Substitutions in a nanobody directed at a thioesterase domain-containing protein

The target is a thioesterase domain-containing protein from Pseudonocardiaceae.

Target sequence: MTVARYFDEVVDQLTLAGIDVTTMDIDISFAQPMRGQLLTDPGTVLRWREDLGWSTGRRSTGPSAHPTQVAGLLASG

Starting nanobody, numbered sequentially rather than by an antibody scheme: DVQLQESGGGLVQAGGSLRLSCAASGSISDLILIGWWRQAPGKEREFVARIIDGRIIDLADSVKGRFTISIDSAENTLALQMNRLKPEDTAVYYCFALRYGGYWGQGTQVTVSS

Computed backbone of the complex, before any changes:
Amino acid sequence: MTVARYFDEVVDQLTLAGIDVTTMDIDISFAQPMRGQLLTDPGTVLRWREDLGWSTGRRSTGPSAHPTQVAGLLASG
Amino acid sequence: DVQLQESGGGLVQAGGSLRLSCAASGSISDLILIGWWRQAPGKEREFVARIIDGRIIDLADSVKGRFTISIDSAENTLALQMNRLKPEDTAVYYCFALRYGGYWGQGTQVTVSS
Repeated sequence: MTVARYFDEVVDQLTLAGIDVTTMDIDISFAQPMRGQLLTDPGTVLRWREDLGWSTGRRSTGPSAHPTQVAGLLASG
Repeated sequence: DVQLQESGGGLVQAGGSLRLSCAASGSISDLILIGWWRQAPGKEREFVARIIDGRIIDLADSVKGRFTISIDSAENTLALQMNRLKPEDTAVYYCFALRYGGYWGQGTQVTVSS
């Protein structure tokens, strides 16, 4: 499985949860952690780092989050 | 879940060598990547080396030319060969794997005396 396939699975789960992803950006850099982000409608950014997992800046999943858990970061409190 | 178990840490003099192993519970070929991180006292955990998609080797600049990373497919283990060790390499070394998220081992201590 590749990082791109992992991101596709996350996007699929977000779509199933009713969340539209408008932009996907994956940054593969050598000698550093991989990172990426998803921009959602209406503009919330989900940030990912290979060692830390997913975050909105306020909430995070931790590193072991399955793609099905990422939509929970966007649940309104 | 991916379960990871490190072994091979210990005490070694500067200039010496150690070989670390990491046993994985699932096939390493199913992982996005597998690699090594380390954490020295008082410092944040830092990247050391990884193998991406089972074939792309990526090493931190501080260890290039001294460390070699490899997979033993028959044993389903990841190895880190550490040569020309320096006191600055003293740390707890962690195995890390990425599949549906990231998974960490418990760590193995490497101590390099001057």

All structures and all effects on binding described here are computed predictions, not measurements.

The first variant is L31F+Y100R. In the binder, L31 of CDR1 only grazes target M1, while Y100 of CDR3 rests against target M1, H66 and P67. The pair is predicted to make a tighter binder than the starting nanobody, and the variant becomes the working design. F31 remains as peripheral as the leucine. R100 keeps the contacts with M1 and H66 and forms a salt bridge with target E9. That charge pair is a plausible source of the gain, although the two substitutions are not tested separately.

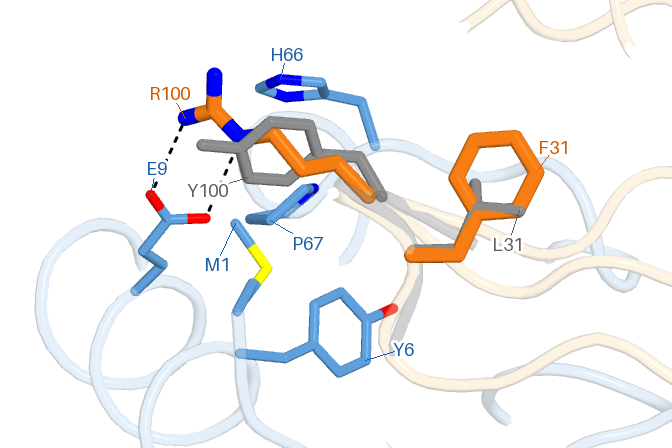
Y100R and L31F near target M1, Y6, E9, H66 and P67, with old side chains in gray, new ones in orange and target residues in blue. Dashes in these pictures mark polar contacts in a single prediction; a bond that most other predictions lack is treated as absent in the text.

L98M replaces a CDR3 leucine that lies against target W48. According to the prediction, this variant binds worse than the working design, and the leucine stays. M98 still meets W48 and also reaches target Y6, so the wider reach brings no benefit. A compact, branched side chain may fit the tryptophan better than a flexible thioether does.

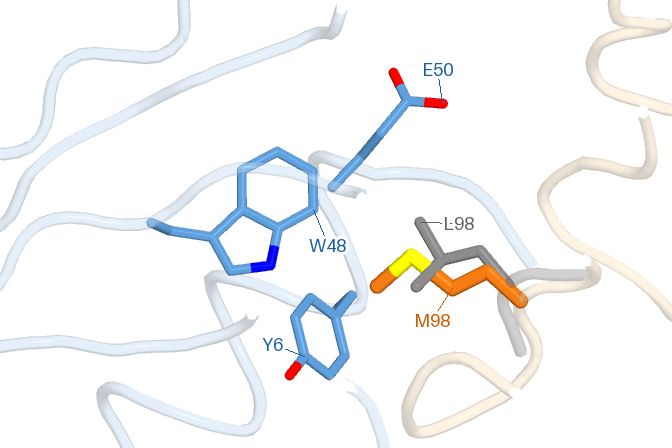
L98M beside target Y6, W48 and E50.

I32R changes the CDR1 residue that nestles among target M1, T2, V3 and Y6. Set against the working design, the computed result is far worse, and the substitution is dropped. The variant has no reliably predicted placement on the target, so its contacts cannot be described. A long, charged side chain is probably a poor match for this largely nonpolar patch at the target's N-terminus.

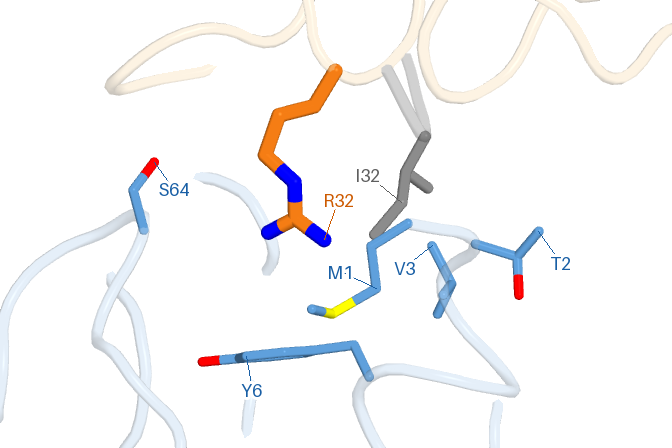
I32R with target M1, T2, V3, Y6 and S64.

L33T alters the neighbouring CDR1 residue, a leucine in contact with target M34. The substitution likely tightens binding, by the prediction, and joins the working design. T33 preserves the M34 contact and adds a hydrogen bond to target E50. Threonine seems suited to this border between a methionine and a carboxylate, since it is small and offers both a methyl and a hydroxyl. The hydrogen bond does not persist in later models, however, so it may be only part of the explanation.

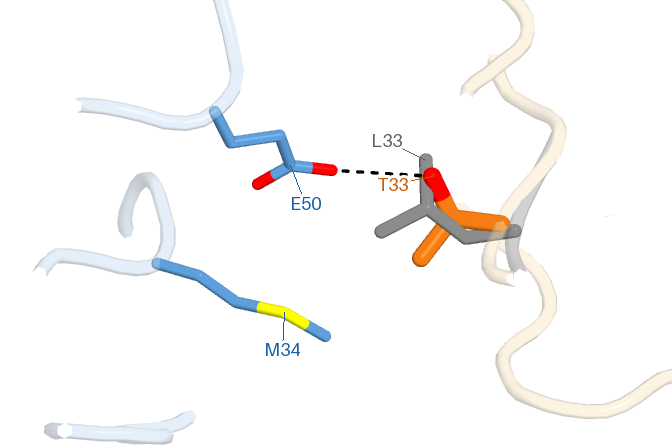
L33T with target M34 and E50.

F96K puts a lysine at the base of CDR3, where the phenylalanine lies against target E50 and D51. The variant is predicted to bind far worse than the working design and is set aside. No dependable complex emerges for it. Although lysine complements the two acids in charge, the broad ring probably provides a packing surface, and perhaps support for the loop, that a thin, charged chain cannot replace.

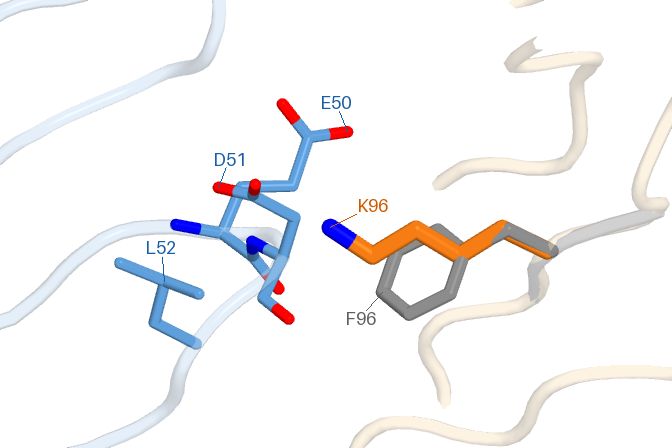
F96K, overlaid on the earlier design's pose, with target E50, D51 and L52.

I56S+L98K changes two aliphatic residues of the binder: I56 of CDR2, which touches target F30, and L98, which touches target W48. In the computed comparison the pair falls far below the working design, and neither substitution is kept. The model cannot place this variant with confidence. Each change takes a hydrophobic partner away from an aromatic target residue, which may explain the result, but the loss cannot be divided between them.

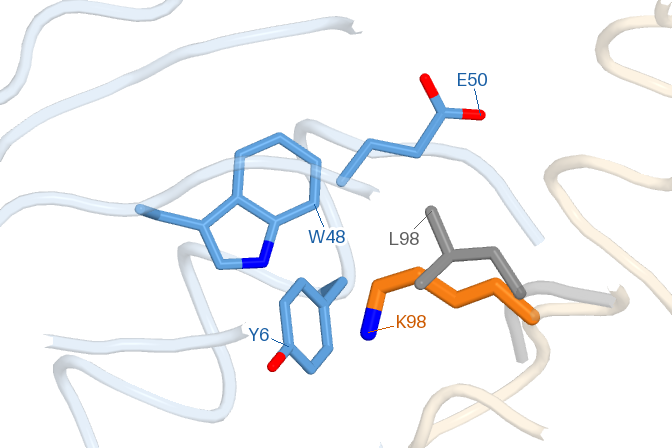
L98K, overlaid on the earlier design's pose, with target Y6, W48 and E50.

D53E lengthens a CDR2 aspartate that just brushes target M1. The modelled binder is neither appreciably tighter nor looser, so the working design keeps D53. The glutamate reaches target T2, while binder I52 loses its contact with target M34. These shifts may offset each other, or both may matter little.

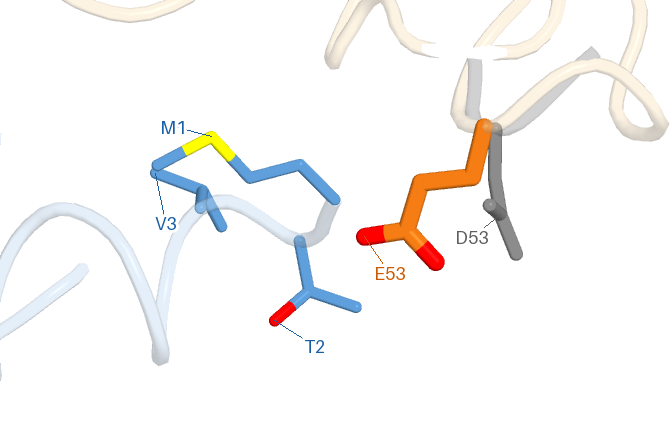
D53E near target M1, T2 and V3.

R99Y replaces a CDR3 arginine that has only glancing contact with target M1 and Y6. According to the prediction, the variant binds better than the working design, and it is carried forward. Y99 settles against M1. Elsewhere, binder D30 gains a backbone-to-backbone hydrogen bond with M1, and binder R100 now packs against its salt-bridge partner, target E9. An aromatic ring is a good partner for methionine, and here it appears to help seat the target's N-terminus against CDR1 and CDR3.

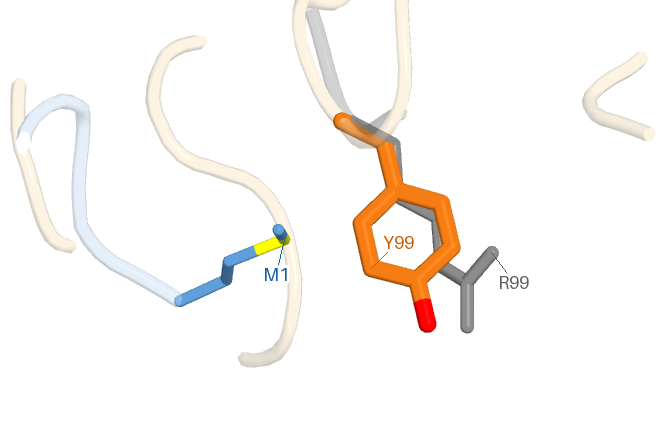
R99Y beside target M1.

D53E is next tried with Y99 in place, a background in which binder D53 has no consistent contact with the target. The computed outcome is about equal to the working design, and the aspartate again remains. E53 touches target T2 as before. Since this contact brings no clear gain in either background, it probably contributes little.

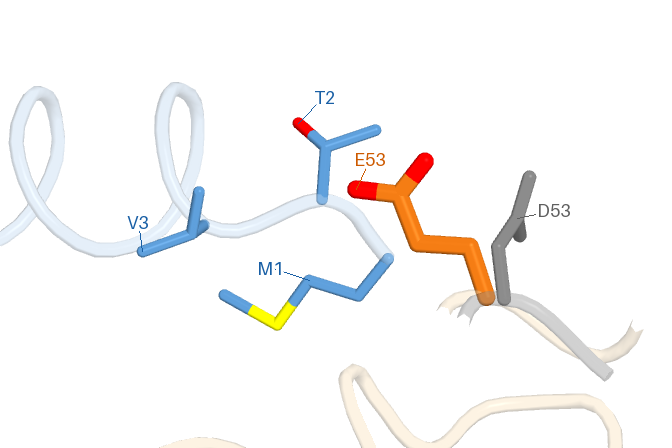
D53E in the Y99 background, with target M1, T2 and V3.

L59E introduces a charge at a CDR2 position where leucine barely reaches target A31. The change is expected to leave binding about where it is, and it is not adopted. E59 is just as marginal to the interface. The position probably faces mostly solvent, which would explain why it accepts such different side chains.

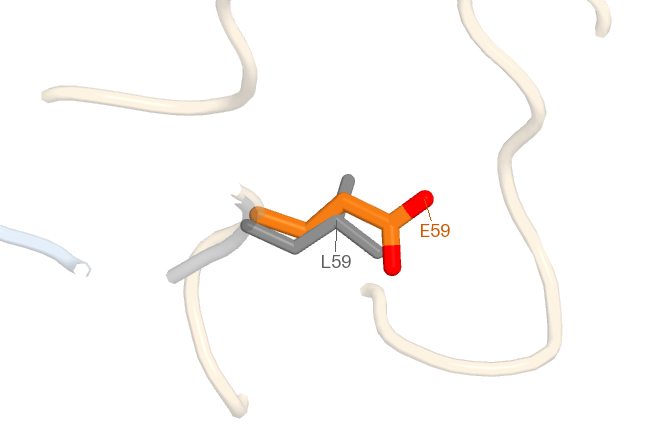
L59E, with no target residue close enough to be drawn.

G101S adds a side chain to a CDR3 glycine that skims target Y6, P63, S64 and A65. The prediction has this variant binding worse than the working design, so the glycine is retained. S101 presses on S64 and forms a hydrogen bond with the backbone of A65. Farther away, binder F47 gains contact with target Q32 and binder R50 packs against target E50, but binder T33, R50 and I52 all lose target M34. The added side chain may shift the whole nanobody, at a cost that the local hydrogen bond does not repay.

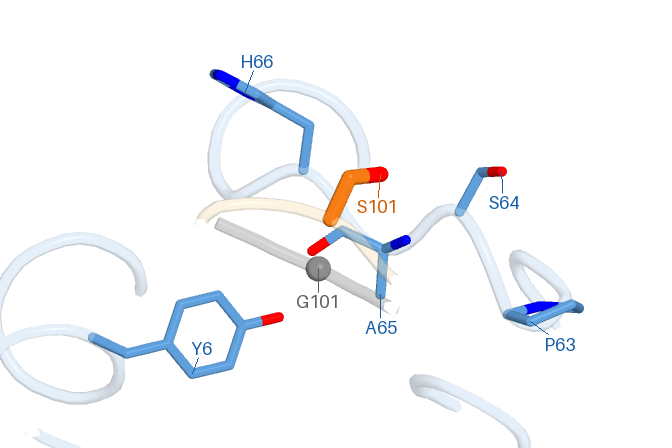
G101S with target Y6, P63, S64, A65 and H66.

I32V+L59E shortens the binder isoleucine that contacts target M1, T2, V3 and Y6, and repeats the substitution at the leucine near target A31. Compared with the working design, the computed result is worse, and the pair is discarded. V32 keeps M1, T2 and V3 but no longer reaches Y6, while E59 stays peripheral. Other contacts rearrange, with binder R50 and I52 losing target M34 and binder W104 losing target P63. Because L59E alone makes little difference, the valine is the likelier cause, apparently leaving the patch underfilled.

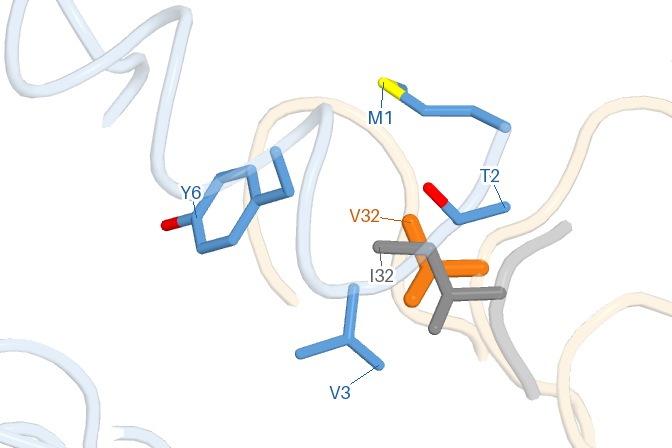
I32V with target M1, T2, V3 and Y6.

I32Y places an aromatic ring at the same CDR1 site, where isoleucine spans target M1 to Y6. It is predicted to make a far looser binder than the working design, and I32 stays. Y32 touches target T2, R5 and Y6 but gives up M1 and V3. The backbone hydrogen bond from binder D30 to M1 also disappears, as does the packing of binder Y99 on M1. The ring seems to displace the target's N-terminus. Taken with the arginine and valine variants, this suggests a site that selects closely for both size and nonpolar character.

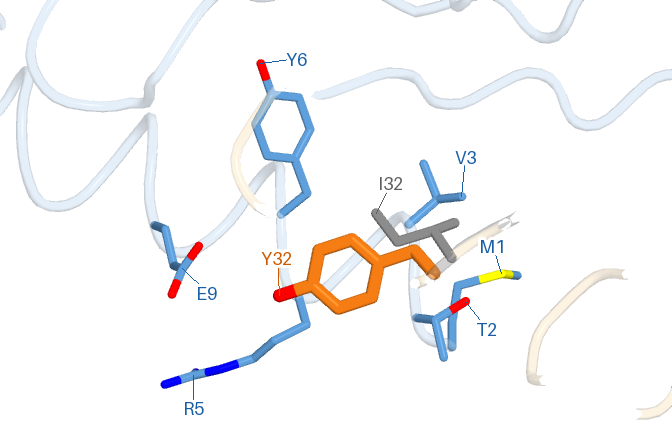
I32Y with target M1, T2, V3, R5, Y6 and E9.

L98Q offers target W48 a polar amide in place of the binder leucine that lies against it. According to the prediction, the variant binds worse than the working design, and it is not kept. Q98 still touches W48 and adds a hydrogen bond to the backbone of target E50, while binder R50 and I52 lose target M34. As with methionine, an extra contact does not compensate for removing the leucine, whose branched, nonpolar shape appears to be what suits this site.

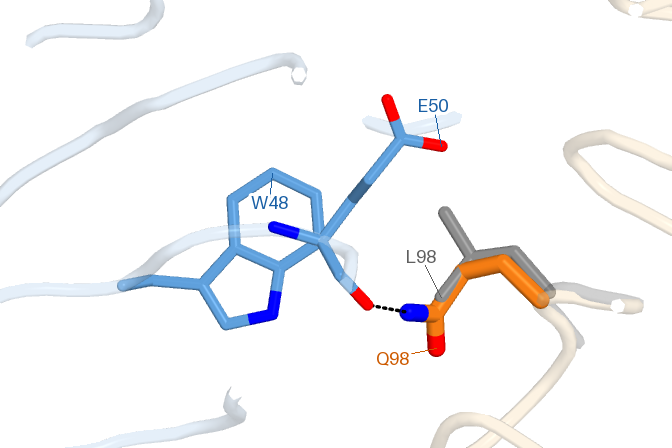
L98Q with target W48 and E50.

T33K puts a long, basic side chain where the CDR1 threonine touches target M34. Measured against the working design, its predicted binding is far worse, so the threonine remains. K33 keeps M34 and forms a salt bridge with target E50, but the surrounding contacts are disturbed. Binder W37 loses E50, binder F47 moves from target A31 to Q32, and binder R50 loses its hydrogen bond to the backbone of target S29 while engaging Q32 more closely. The lysine may crowd the site and compete with binder R50, which already pairs with E50. Of leucine, threonine and lysine, the predictions favor the smallest.

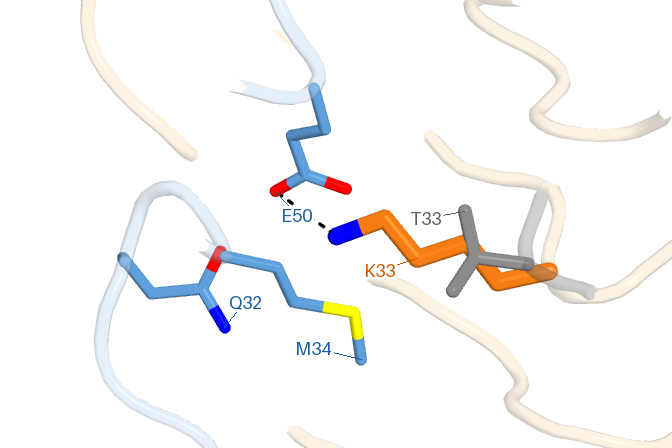
T33K with target Q32, M34 and E50.

G102A adds a methyl group to a CDR3 glycine whose backbone forms hydrogen bonds with target P63 and S64. The modelled effect is looser binding than in the working design, and the glycine is kept. A102 preserves those hydrogen bonds and packs against P63, but binder W104 loses its own contact with that proline. The methyl probably interferes with the close approach of the two chains, trading a tryptophan contact for a smaller one.

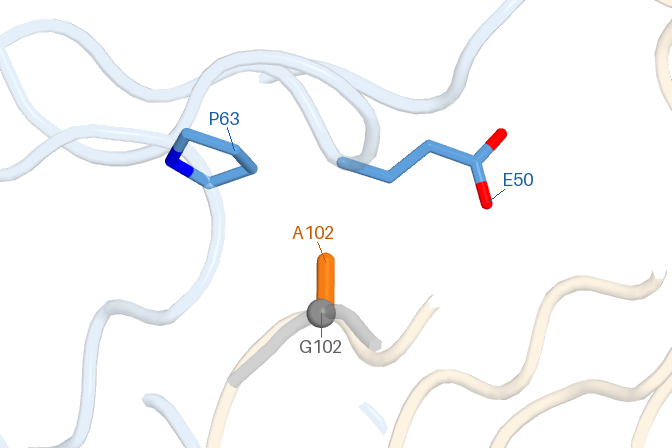
G102A with target E50 and P63.

I52L moves the branch point of a CDR2 side chain that touches target F30 and M34. The variant is predicted to bind about as well as the working design, which stays unchanged. L52 retains M34 but not F30, and binder T33 and R50 lose M34. The position seems to tolerate either isomer. The result also cautions against blaming lost M34 contacts alone for the poorer predictions of other variants.

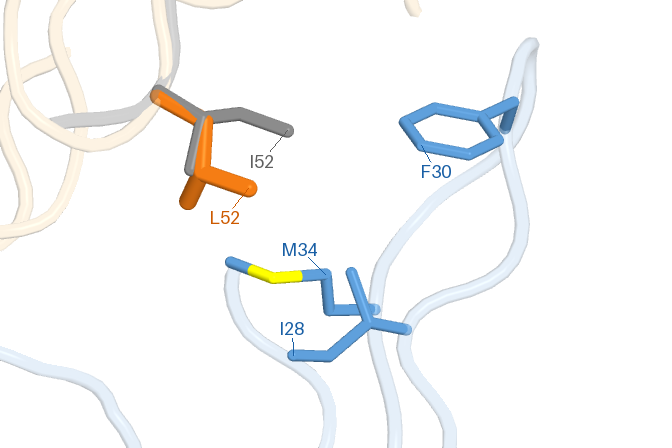
I52L with target I28, F30 and M34.

The best design overall carries L31F+L33T+R99Y+Y100R. It is predicted to bind far better than the starting nanobody, although confidence in its modelled interface is only moderate.

Final sequence: DVQLQESGGGLVQAGGSLRLSCAASGSISDFITIGWWRQAPGKEREFVARIIDGRIIDLADSVKGRFTISIDSAENTLALQMNRLKPEDTAVYYCFALYRGGYWGQGTQVTVSS

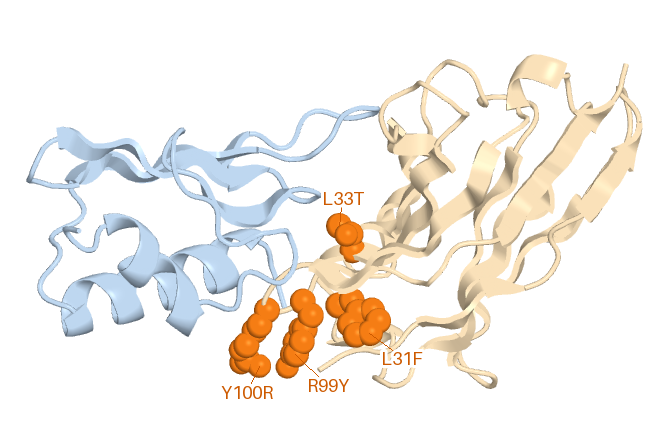
The whole final complex, with the target in pale blue, the binder in pale orange and side chains that differ from the start as orange spheres.

For this target, the predictions favor closely fitted nonpolar side chains with a few well-placed polar ones. At the target's N-terminus, they favor isoleucine at binder position 32 against M1, T2, V3 and Y6, and tyrosine at 99 against M1, accompanied by a backbone hydrogen bond from binder D30. Arginine at 100, introduced together with F31, supplies a partner for target E9. Target W48 is best served by leucine at 98, target E50 and D51 by the ring of F96, and the space by target M34 by a small threonine at 33. Glycines at 101 and 102 appear to let CDR3 lie close to the target loop around P63 and S64.

The rest of the modelled interface comes from binder W37, F47 and W104 in the framework and from R50, I52, I56 and D58 in CDR2, with R50 pairing with target E50 and the other CDR2 residues covering target F30, A31 and M34. Most of these are not tested individually. The conservative change at 52 and glutamate at 53 or 59 make little predicted difference. The predictions disfavor changing the size of residue 32, placing polar or more flexible side chains at 98, adding side chains at 101 or 102, and introducing lysine at 33 or 96 merely because target acids lie nearby. A new hydrogen bond or salt bridge seems to help only when the surrounding fit survives.